User: How does this starting nanobody sit on its target, a DUF1499 domain-containing protein from a Gemmatimonadota bacterium?

Target: MKGLLRGLTSNRAETDPHSPDPRLRGRTYAISFDQVWNAALALSGGQLPRWSVSSADDGGGIIRARVRARLLDNVDDVRIAVILDENGQTRVDVTSTSLLRKRDLGANARHIHRFLRALDTKLGATQALILDATREAQFSA

Starting design: QVQLQESGGGLVQPGGSLRLSCAASGTSLSKNTMGWYRQAPGKERELVASIAPGDYTSYAESVEGRFTISRDNVKNTLYLQMNSLKPEDTAMYYCRDFDSGSWGQGTQVTVSS

The predicted pose of the binder on its target:
Amino acid sequence: MKGLLRGLTSNRAETDPHSPDPRLRGRTYAISFDQVWNAALALSGGQLPRWSVSSADDGGGIIRARVRARLLDNVDDVRIAVILDENGQTRVDVTSTSLLRKRDLGANARHIHRFLRALDTKLGATQALILDATREAQFSA
Amino acid sequence: QVQLQESGGGLVQPGGSLRLSCAASGTSLSKNTMGWYRQAPGKERELVASIAPGDYTSYAESVEGRFTISRDNVKNTLYLQMNSLKPEDTAMYYCRDFDSGSWGQGTQVTVSS
Repeated sequence: MKGLLRGLTSNRAETDPHSPDPRLRGRTYAISFDQVWNAALALSGGQLPRWSVSSADDGGGIIRARVRARLLDNVDDVRIAVILDENGQTRVDVTSTSLLRKRDLGANARHIHRFLRALDTKLGATQALILDATREAQFSA
Repeated sequence: QVQLQESGGGLVQPGGSLRLSCAASGTSLSKNTMGWYRQAPGKERELVASIAPGDYTSYAESVEGRFTISRDNVKNTLYLQMNSLKPEDTAMYYCRDFDSGSWGQGTQVTVSS
């Protein structure tokens, strides 16, 4: 009866372009690395409520952030990877992991979803600028 | 255009204190996430502290409890108060506006007996 809910109660979520969960597919942007990186850093640095950056590796394209619950009982660790791909597009992948609990009740997936939606908004990304990495490439001339 | 100018670096003995300043123009610090980085010789730049709108702050583990980031939104100036300085804190210190990606030119901090 509750098997579907048990499948959602892990302490970790991560993005994959082929994920069956649309919130967990990450982003591939037709937007420069620098613009995406700056926006991701600003959001994770606290423009998202209760987010803070613990480290940022500009050369490696990795941000480590923490997300704190409104009360003091939960801290989730978020790793944001921003990578320029071989096609000159900017890929964003995110992993979110609970540090203090074994079951997150979907919180880590929600952190990823909120971050990616905020990133789209901050970049002003239209649907033409957000590429769907789960679809076969089609050329329209 | 965004310009950032650091000041307040210098030579200090271990255990001493310094206050760094970063004057900003062409941007409003109240709306931006700002940070201090440092770069020791032969090392990559590392994030030391950050401050976001609403004054949410975070610190690198190596400086937590010793350094305090703050800002004055009227003067449009970012600060780093550095206490209990150690030789390992010796580095060029930079402020950064995360929203624009802009960097200051840096100010040298040297902790030496």

Advisor: The structures are computed, and every verdict on binding is a prediction from a modeled interface, not a measurement. Numbering is sequential along each chain, with no antibody scheme.

In the binder's CDR1 loop, Thr33 rests on the target's helical Ala42 and Gly45 and hydrogen-bonds to Gln47 and the Ala42 backbone. In CDR2, Ala52 and Pro53 meet target loop residues Gly46 and Gln47, while Ser58 lies against a target strand at Ser52 and bonds to the Val53 backbone. Framework Leu47 also touches target Val53. In CDR3, Phe98 covers target Leu41 and Ala42, Arg96 forms a salt bridge with target Asp58, and Asp99 pairs with target Gln47 and Lys122.

User: With this as the template, are p.Asn32Asp, p.Thr33Ser and p.Ala52Asp together likely to make the binder stickier?

Advisor: No, likely far less sticky. Binder Asn32 only grazes target Gln47, but Thr33 and Ala52 fit closely around the helix end. The variant has no reliable pose. Burying a charge against target Gly46 may be costly, though the mutations cannot be separated.

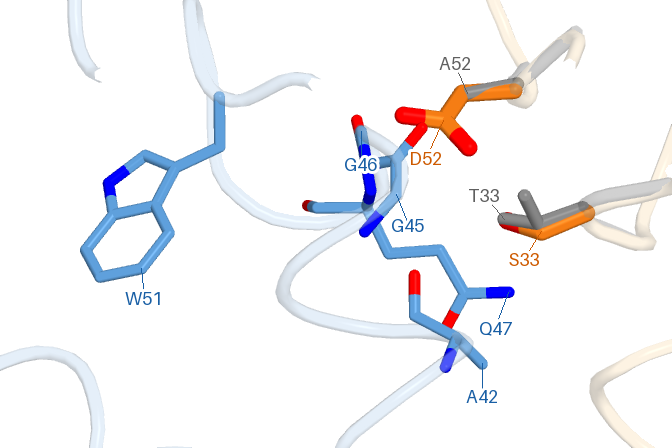
Mutations p.Thr33Ser and p.Ala52Asp are overlaid on the template pose near target Ala42 and Gly46, with old side chains gray, new ones orange and target residues blue. Only one of the repeated predictions is pictured each time, with dashes for its possible hydrogen bonds; some don't hold up in repeat predictions, and the text doesn't count them.

User: Is the p.Asn32Lys and p.Thr33Asp variant worse at binding than the template?

Advisor: Yes, it is predicted to be far worse, with no dependable placement. Aspartate lacks threonine's methyl and hydroxyl, so it probably cannot reproduce the packing and backbone bond at target Ala42. The lysine may also contribute.

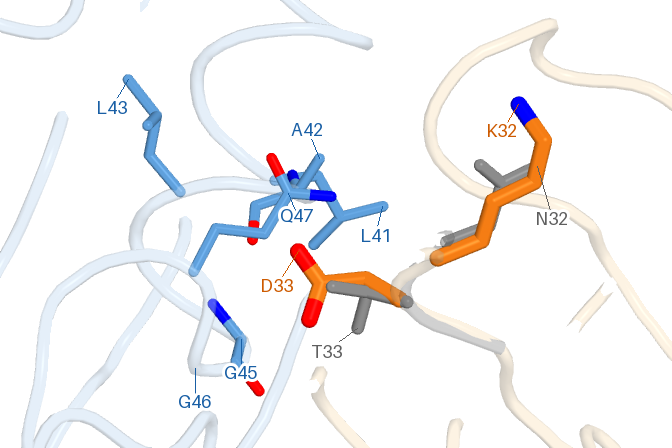
Mutations p.Thr33Asp and p.Asn32Lys are overlaid on the template pose near target Ala42 and Gln47.

User: Does the p.Pro53Leu variant bind less well than the template?

Advisor: Yes, far less well in the prediction. Binder Pro53 leans on target Gln47, and leucine leaves the docking uncertain. Proline's compact, rigid ring may help shape CDR2.

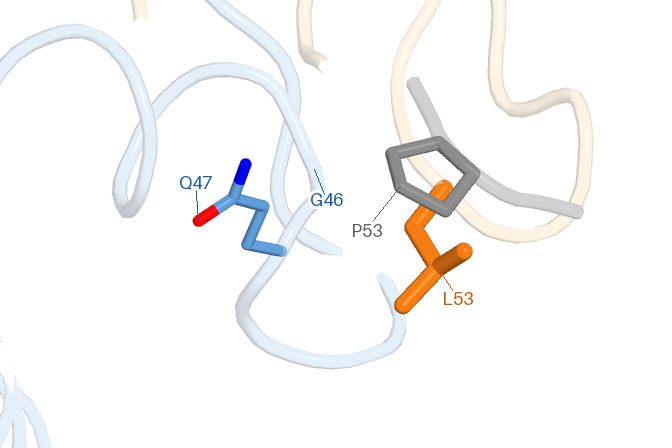
Mutation p.Pro53Leu is overlaid on the template pose beside target Gly46 and Gln47.

User: Can you tell me if p.Phe98Trp makes this a weaker binder?

Advisor: Yes, it is predicted to be weaker. Phenylalanine lies against target Leu41 and Ala42, whereas tryptophan gives no convincing pose. Its larger ring may not fit this hydrophobic patch.

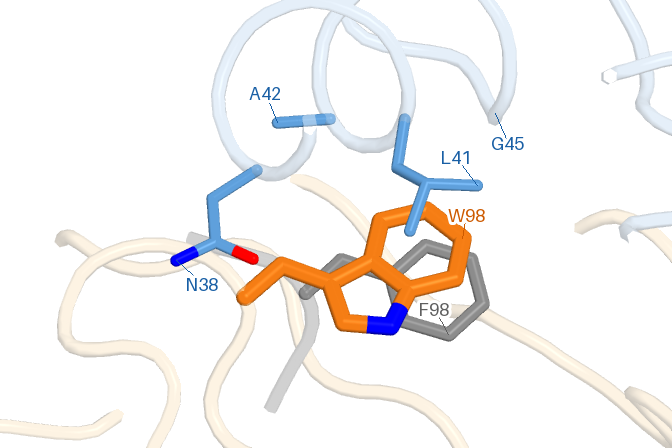
Mutation p.Phe98Trp appears beside target Leu41 and Ala42.

User: Is p.Arg96Glu likely to make the binder stickier?

Advisor: No, likely much less sticky. It replaces the positive partner of target Asp58 with a negative charge. Repulsion is plausible, though there is no trustworthy pose to inspect.

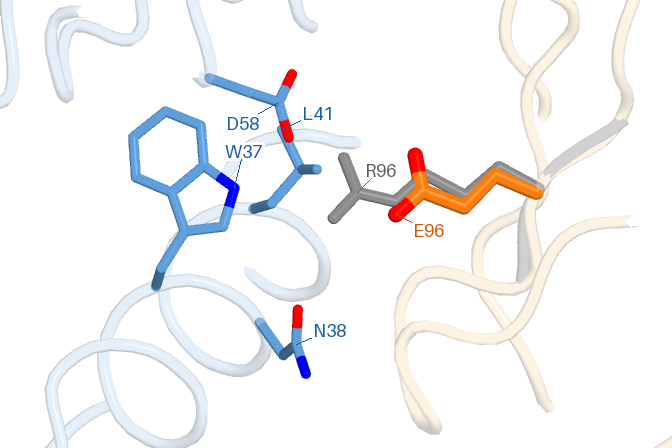
Mutation p.Arg96Glu is overlaid on the template pose near target Asn38 and Asp58.

User: Is the p.Arg96Thr variant worse at binding than the template?

Advisor: Yes, it is computed to be far worse, again without a settled pose. Threonine is neutral, so repulsion cannot explain both rounds. Losing arginine's reach and salt bridge to target Asp58 could.

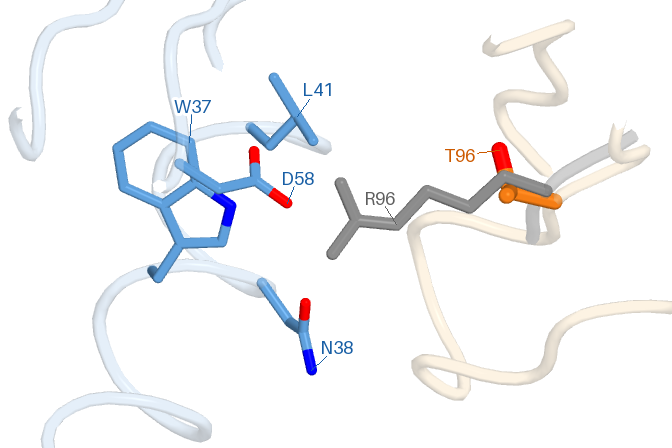
Mutation p.Arg96Thr appears near target Asn38 and Asp58.

User: Does the p.Thr33Arg variant bind less well?

Advisor: Yes, it is expected to bind far less well. Threonine nestles against target Ala42 and Gly45, where a long, charged arginine probably lacks room. No reliable pose emerges.

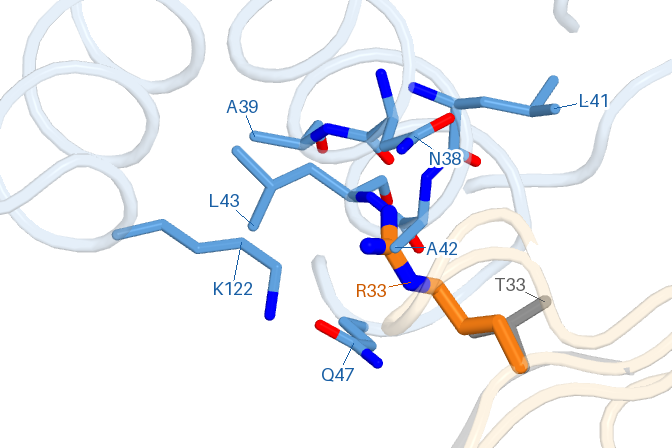
Mutation p.Thr33Arg is overlaid on the template pose near target Ala42 and Gln47.

User: Do p.Thr33Val, p.Ala52Gly and p.Gly54Glu make this a weaker binder?

Advisor: No, it is predicted to be stronger, and becomes the template. Binder Val33 gives up threonine's hydrogen bonds but nestles against target Ala42, Gly45 and Gly46, suggesting that fit matters more here than the hydroxyl. In CDR2, Gly52 trades packing on target Gly46 for a light touch on Gly45, and Glu54 brushes target Pro49 and Arg50, where glycine had no steady contact. Binder Arg96 gains a hydrogen bond to target Asn38. No single mutation can take the credit.

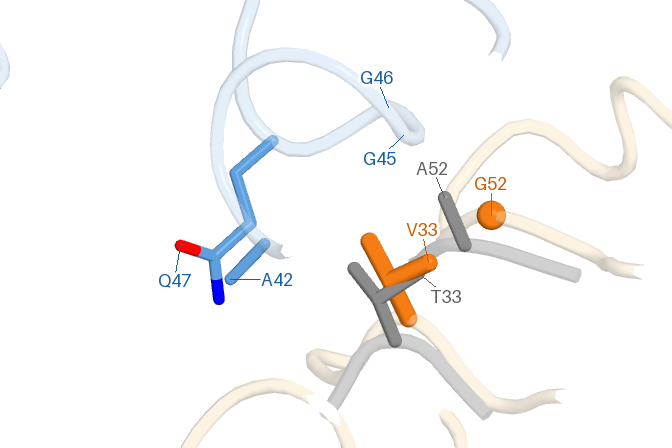
Mutations p.Thr33Val and p.Ala52Gly appear beside target Ala42, Gly45 and Gly46.

User: Are p.Asn32Tyr, p.Phe98Ile and p.Asp99Thr likely to make the new template stickier?

Advisor: No, likely far less sticky, and the docking becomes uncertain. Binder Asn32 has no steady contact to lose, but Phe98 covers target Leu41 and Ala42, and Asp99 engages target Gln47 and Lys122. Disturbing both CDR3 positions may be responsible.

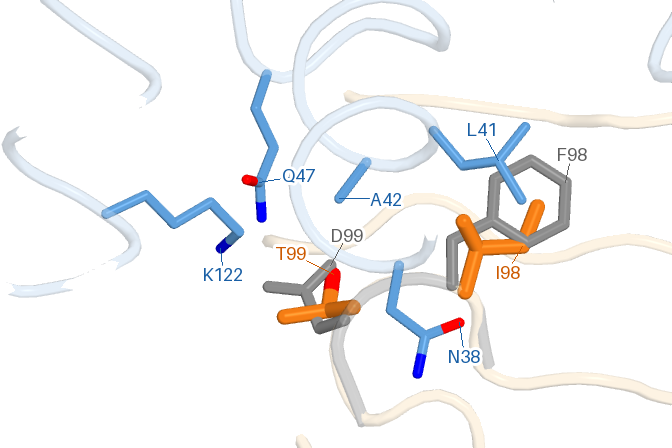
Mutations p.Phe98Ile and p.Asp99Thr are overlaid on the template pose near target Leu41, Gln47 and Lys122.

User: Is the p.Ser58Gly variant worse at binding than the template?

Advisor: No, it is predicted to be better, and is carried forward. Binder position 58 loses its bond to the target Val53 backbone and now only skims that strand. However, binder Glu54 settles against target Pro49 and hydrogen-bonds to the Arg50 backbone. Glycine's small size or flexibility may let CDR2 seat better.

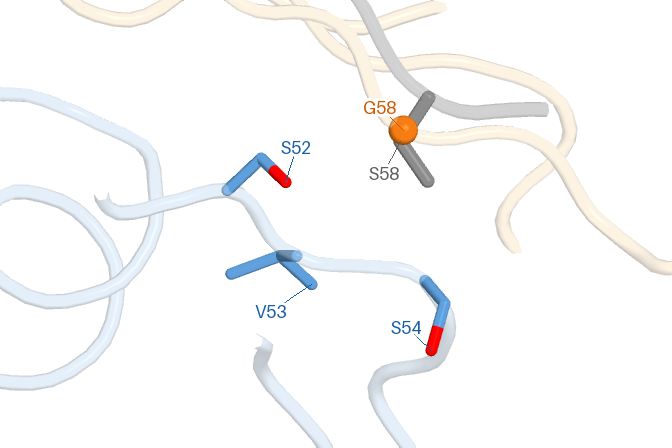
Mutation p.Ser58Gly appears beside target Ser52, Val53 and Ser54.

User: Does the variant with p.Gly52Tyr, p.Glu54Met and p.Tyr56Val bind less well?

Advisor: Yes, far less well by prediction, with no clear pose. Tyrosine may crowd target Gly45 and Gly46, methionine lacks the carboxylate suited to bonding with the target Arg50 backbone, and valine removes the ring lying against target Arg50 and Arg68. Any of these CDR2 changes could matter.

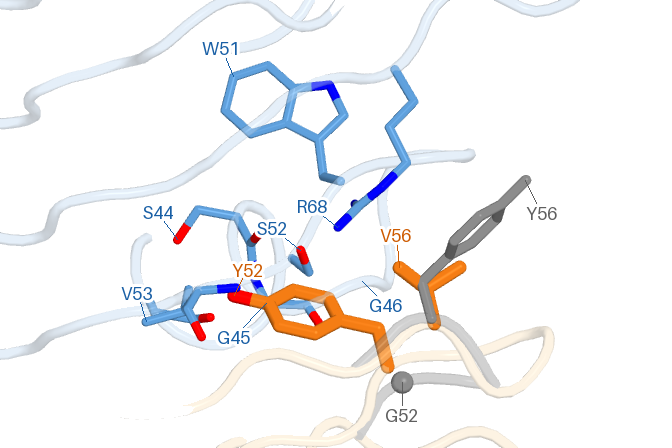
Mutations p.Gly52Tyr and p.Tyr56Val are overlaid on the template pose near target Gly45, Gly46 and Arg68.

User: I wonder whether p.Tyr59Gly, p.Phe98Tyr and p.Asp99Tyr make this a weaker binder.

Advisor: Yes, much weaker in the model. In CDR2, Gly59 replaces tyrosine's faint contacts with a backbone bond to target Val53, and binder Tyr98 still covers target Leu41 and Ala42. But binder Tyr99 loses the Gln47 hydrogen bond and Lys122 salt bridge, merely grazing target Asn38 and Lys122, and binder Glu54 releases target Pro49 and Arg50. These losses seem to outweigh the gains, which include binder Val33 meeting target Gln47 and binder Tyr56 meeting target Pro49.

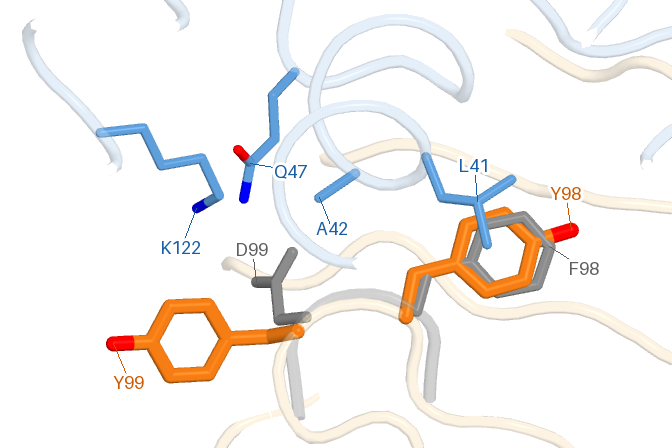
Mutations p.Phe98Tyr and p.Asp99Tyr appear near target Leu41, Gln47 and Lys122.

User: Are p.Ser50Ile, p.Thr57Asn and p.Gly58Met likely to make the binder stickier?

Advisor: No, likely far less sticky. In the template's CDR2, Ser50 bonds to the target Val53 backbone, the Thr57 backbone bonds to target Ser52, and Gly58 skims both. The variant cannot be placed reliably, perhaps because added bulk pushes it off that strand.

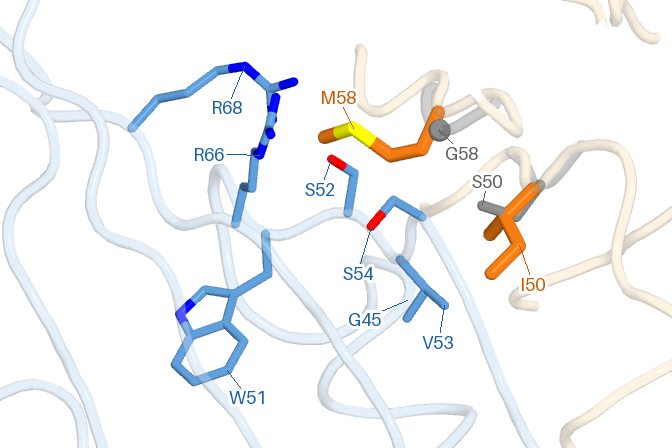
Mutations p.Gly58Met and p.Ser50Ile are overlaid on the template pose near target Ser52 and Val53.

User: Is the p.Asp55Gly and p.Phe98Leu variant worse at binding?

Advisor: No, it is computed to be better, and becomes the template. CDR2 position 55 has no steady contact before or after, and binder Leu98 keeps target Leu41 but leaves Ala42. Binder Val33 exchanges target Ala42 for Gln47, framework Ala60 gains a backbone-to-backbone bond with target Ser54, and binder Asp99 loses its salt bridge to target Lys122. This suggests a small reseating, which either mutation might cause.

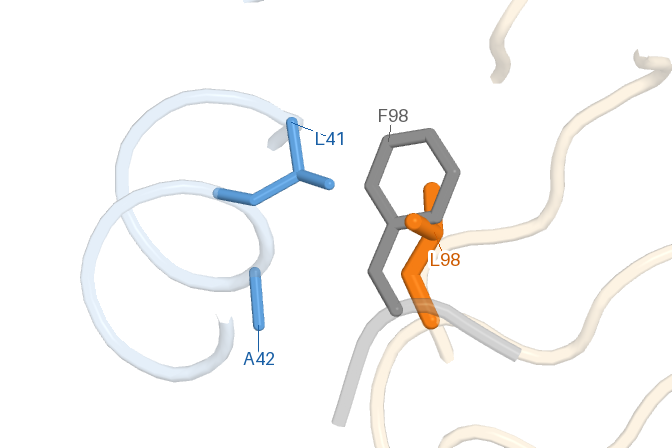
Mutation p.Phe98Leu appears beside target Leu41 and Ala42.

User: Does the p.Ser50Gly and p.Tyr56Arg variant bind less well?

Advisor: Yes, it is expected to bind far less well, and its pose is unresolved. Glycine removes the hydroxyl available to the target Val53 backbone. Arginine replaces a ring resting on target Arg50 and Arg68 with a charge they probably repel.

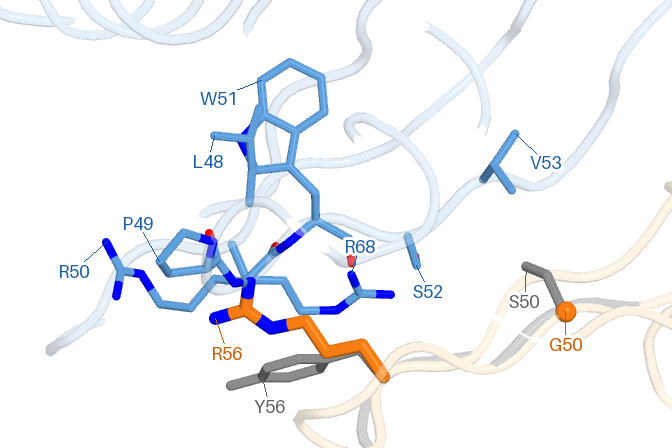
Mutations p.Tyr56Arg and p.Ser50Gly are overlaid on the template pose near target Arg50, Val53 and Arg68.

User: Do p.Lys31Glu, p.Glu54Ser and p.Tyr56Arg make this a weaker binder?

Advisor: Yes, it is predicted to be far weaker, with no dependable pose. CDR1 Lys31 bonds to target Gln47 through its backbone, so that contact says little about swapping its side chain. Serine may be too short to reach target Pro49 and Arg50. Binder Arg56 is again suspect, but neither round isolates it.

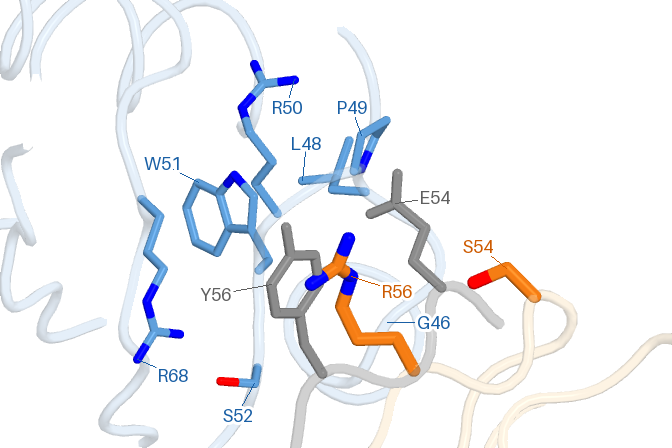
Mutations p.Tyr56Arg and p.Glu54Ser appear near target Pro49, Arg50 and Arg68.

User: Which design comes out best overall?

Advisor: The one carrying p.Thr33Val, p.Ala52Gly, p.Gly54Glu, p.Asp55Gly, p.Ser58Gly and p.Phe98Leu, which is predicted to bind far better than the start.

Final design: QVQLQESGGGLVQPGGSLRLSCAASGTSLSKNVMGWYRQAPGKERELVASIGPEGYTGYAESVEGRFTISRDNVKNTLYLQMNSLKPEDTAMYYCRDLDSGSWGQGTQVTVSS

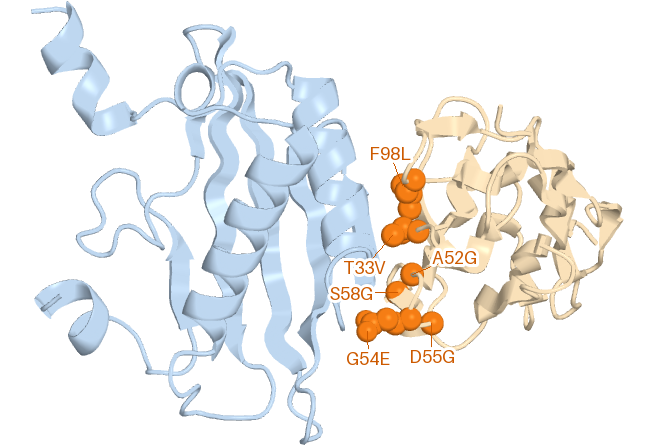
The final complex shows the target in pale blue and the binder in pale orange, with side chains that differ from the start as orange spheres.

User: What does this target want from a binder?

Advisor: The predictions favor compact binder residues around target Gly45 to Gln47, namely Val33, Gly52 and Pro53, with binder Asp99 and the Lys31 backbone bonding to target Gln47. Against target Leu41, they favor a medium hydrophobic side chain at binder position 98, leucine or phenylalanine over tryptophan.

They also favor binder Glu54 at target Pro49 and Arg50, and aromatic Tyr56 against target Arg50 and Arg68. Along the target strand from Ser52 to Ala56, binder Leu47 supplies packing, Ser50 and the Thr57 and Ala60 backbones supply hydrogen bonds, and Gly58 seems to leave room. Binder Arg96 is worth keeping because both replacements fare badly, although it is not among the final modeled contacts.

The predictions disfavor bulk or charge at binder positions 33 and 52, leucine at 53, positive charge at 56, bulk at 58, and replacing Ser50 or Asp99. Apart from p.Thr33Arg and p.Pro53Leu, these warnings rest on combined mutations and are less certain.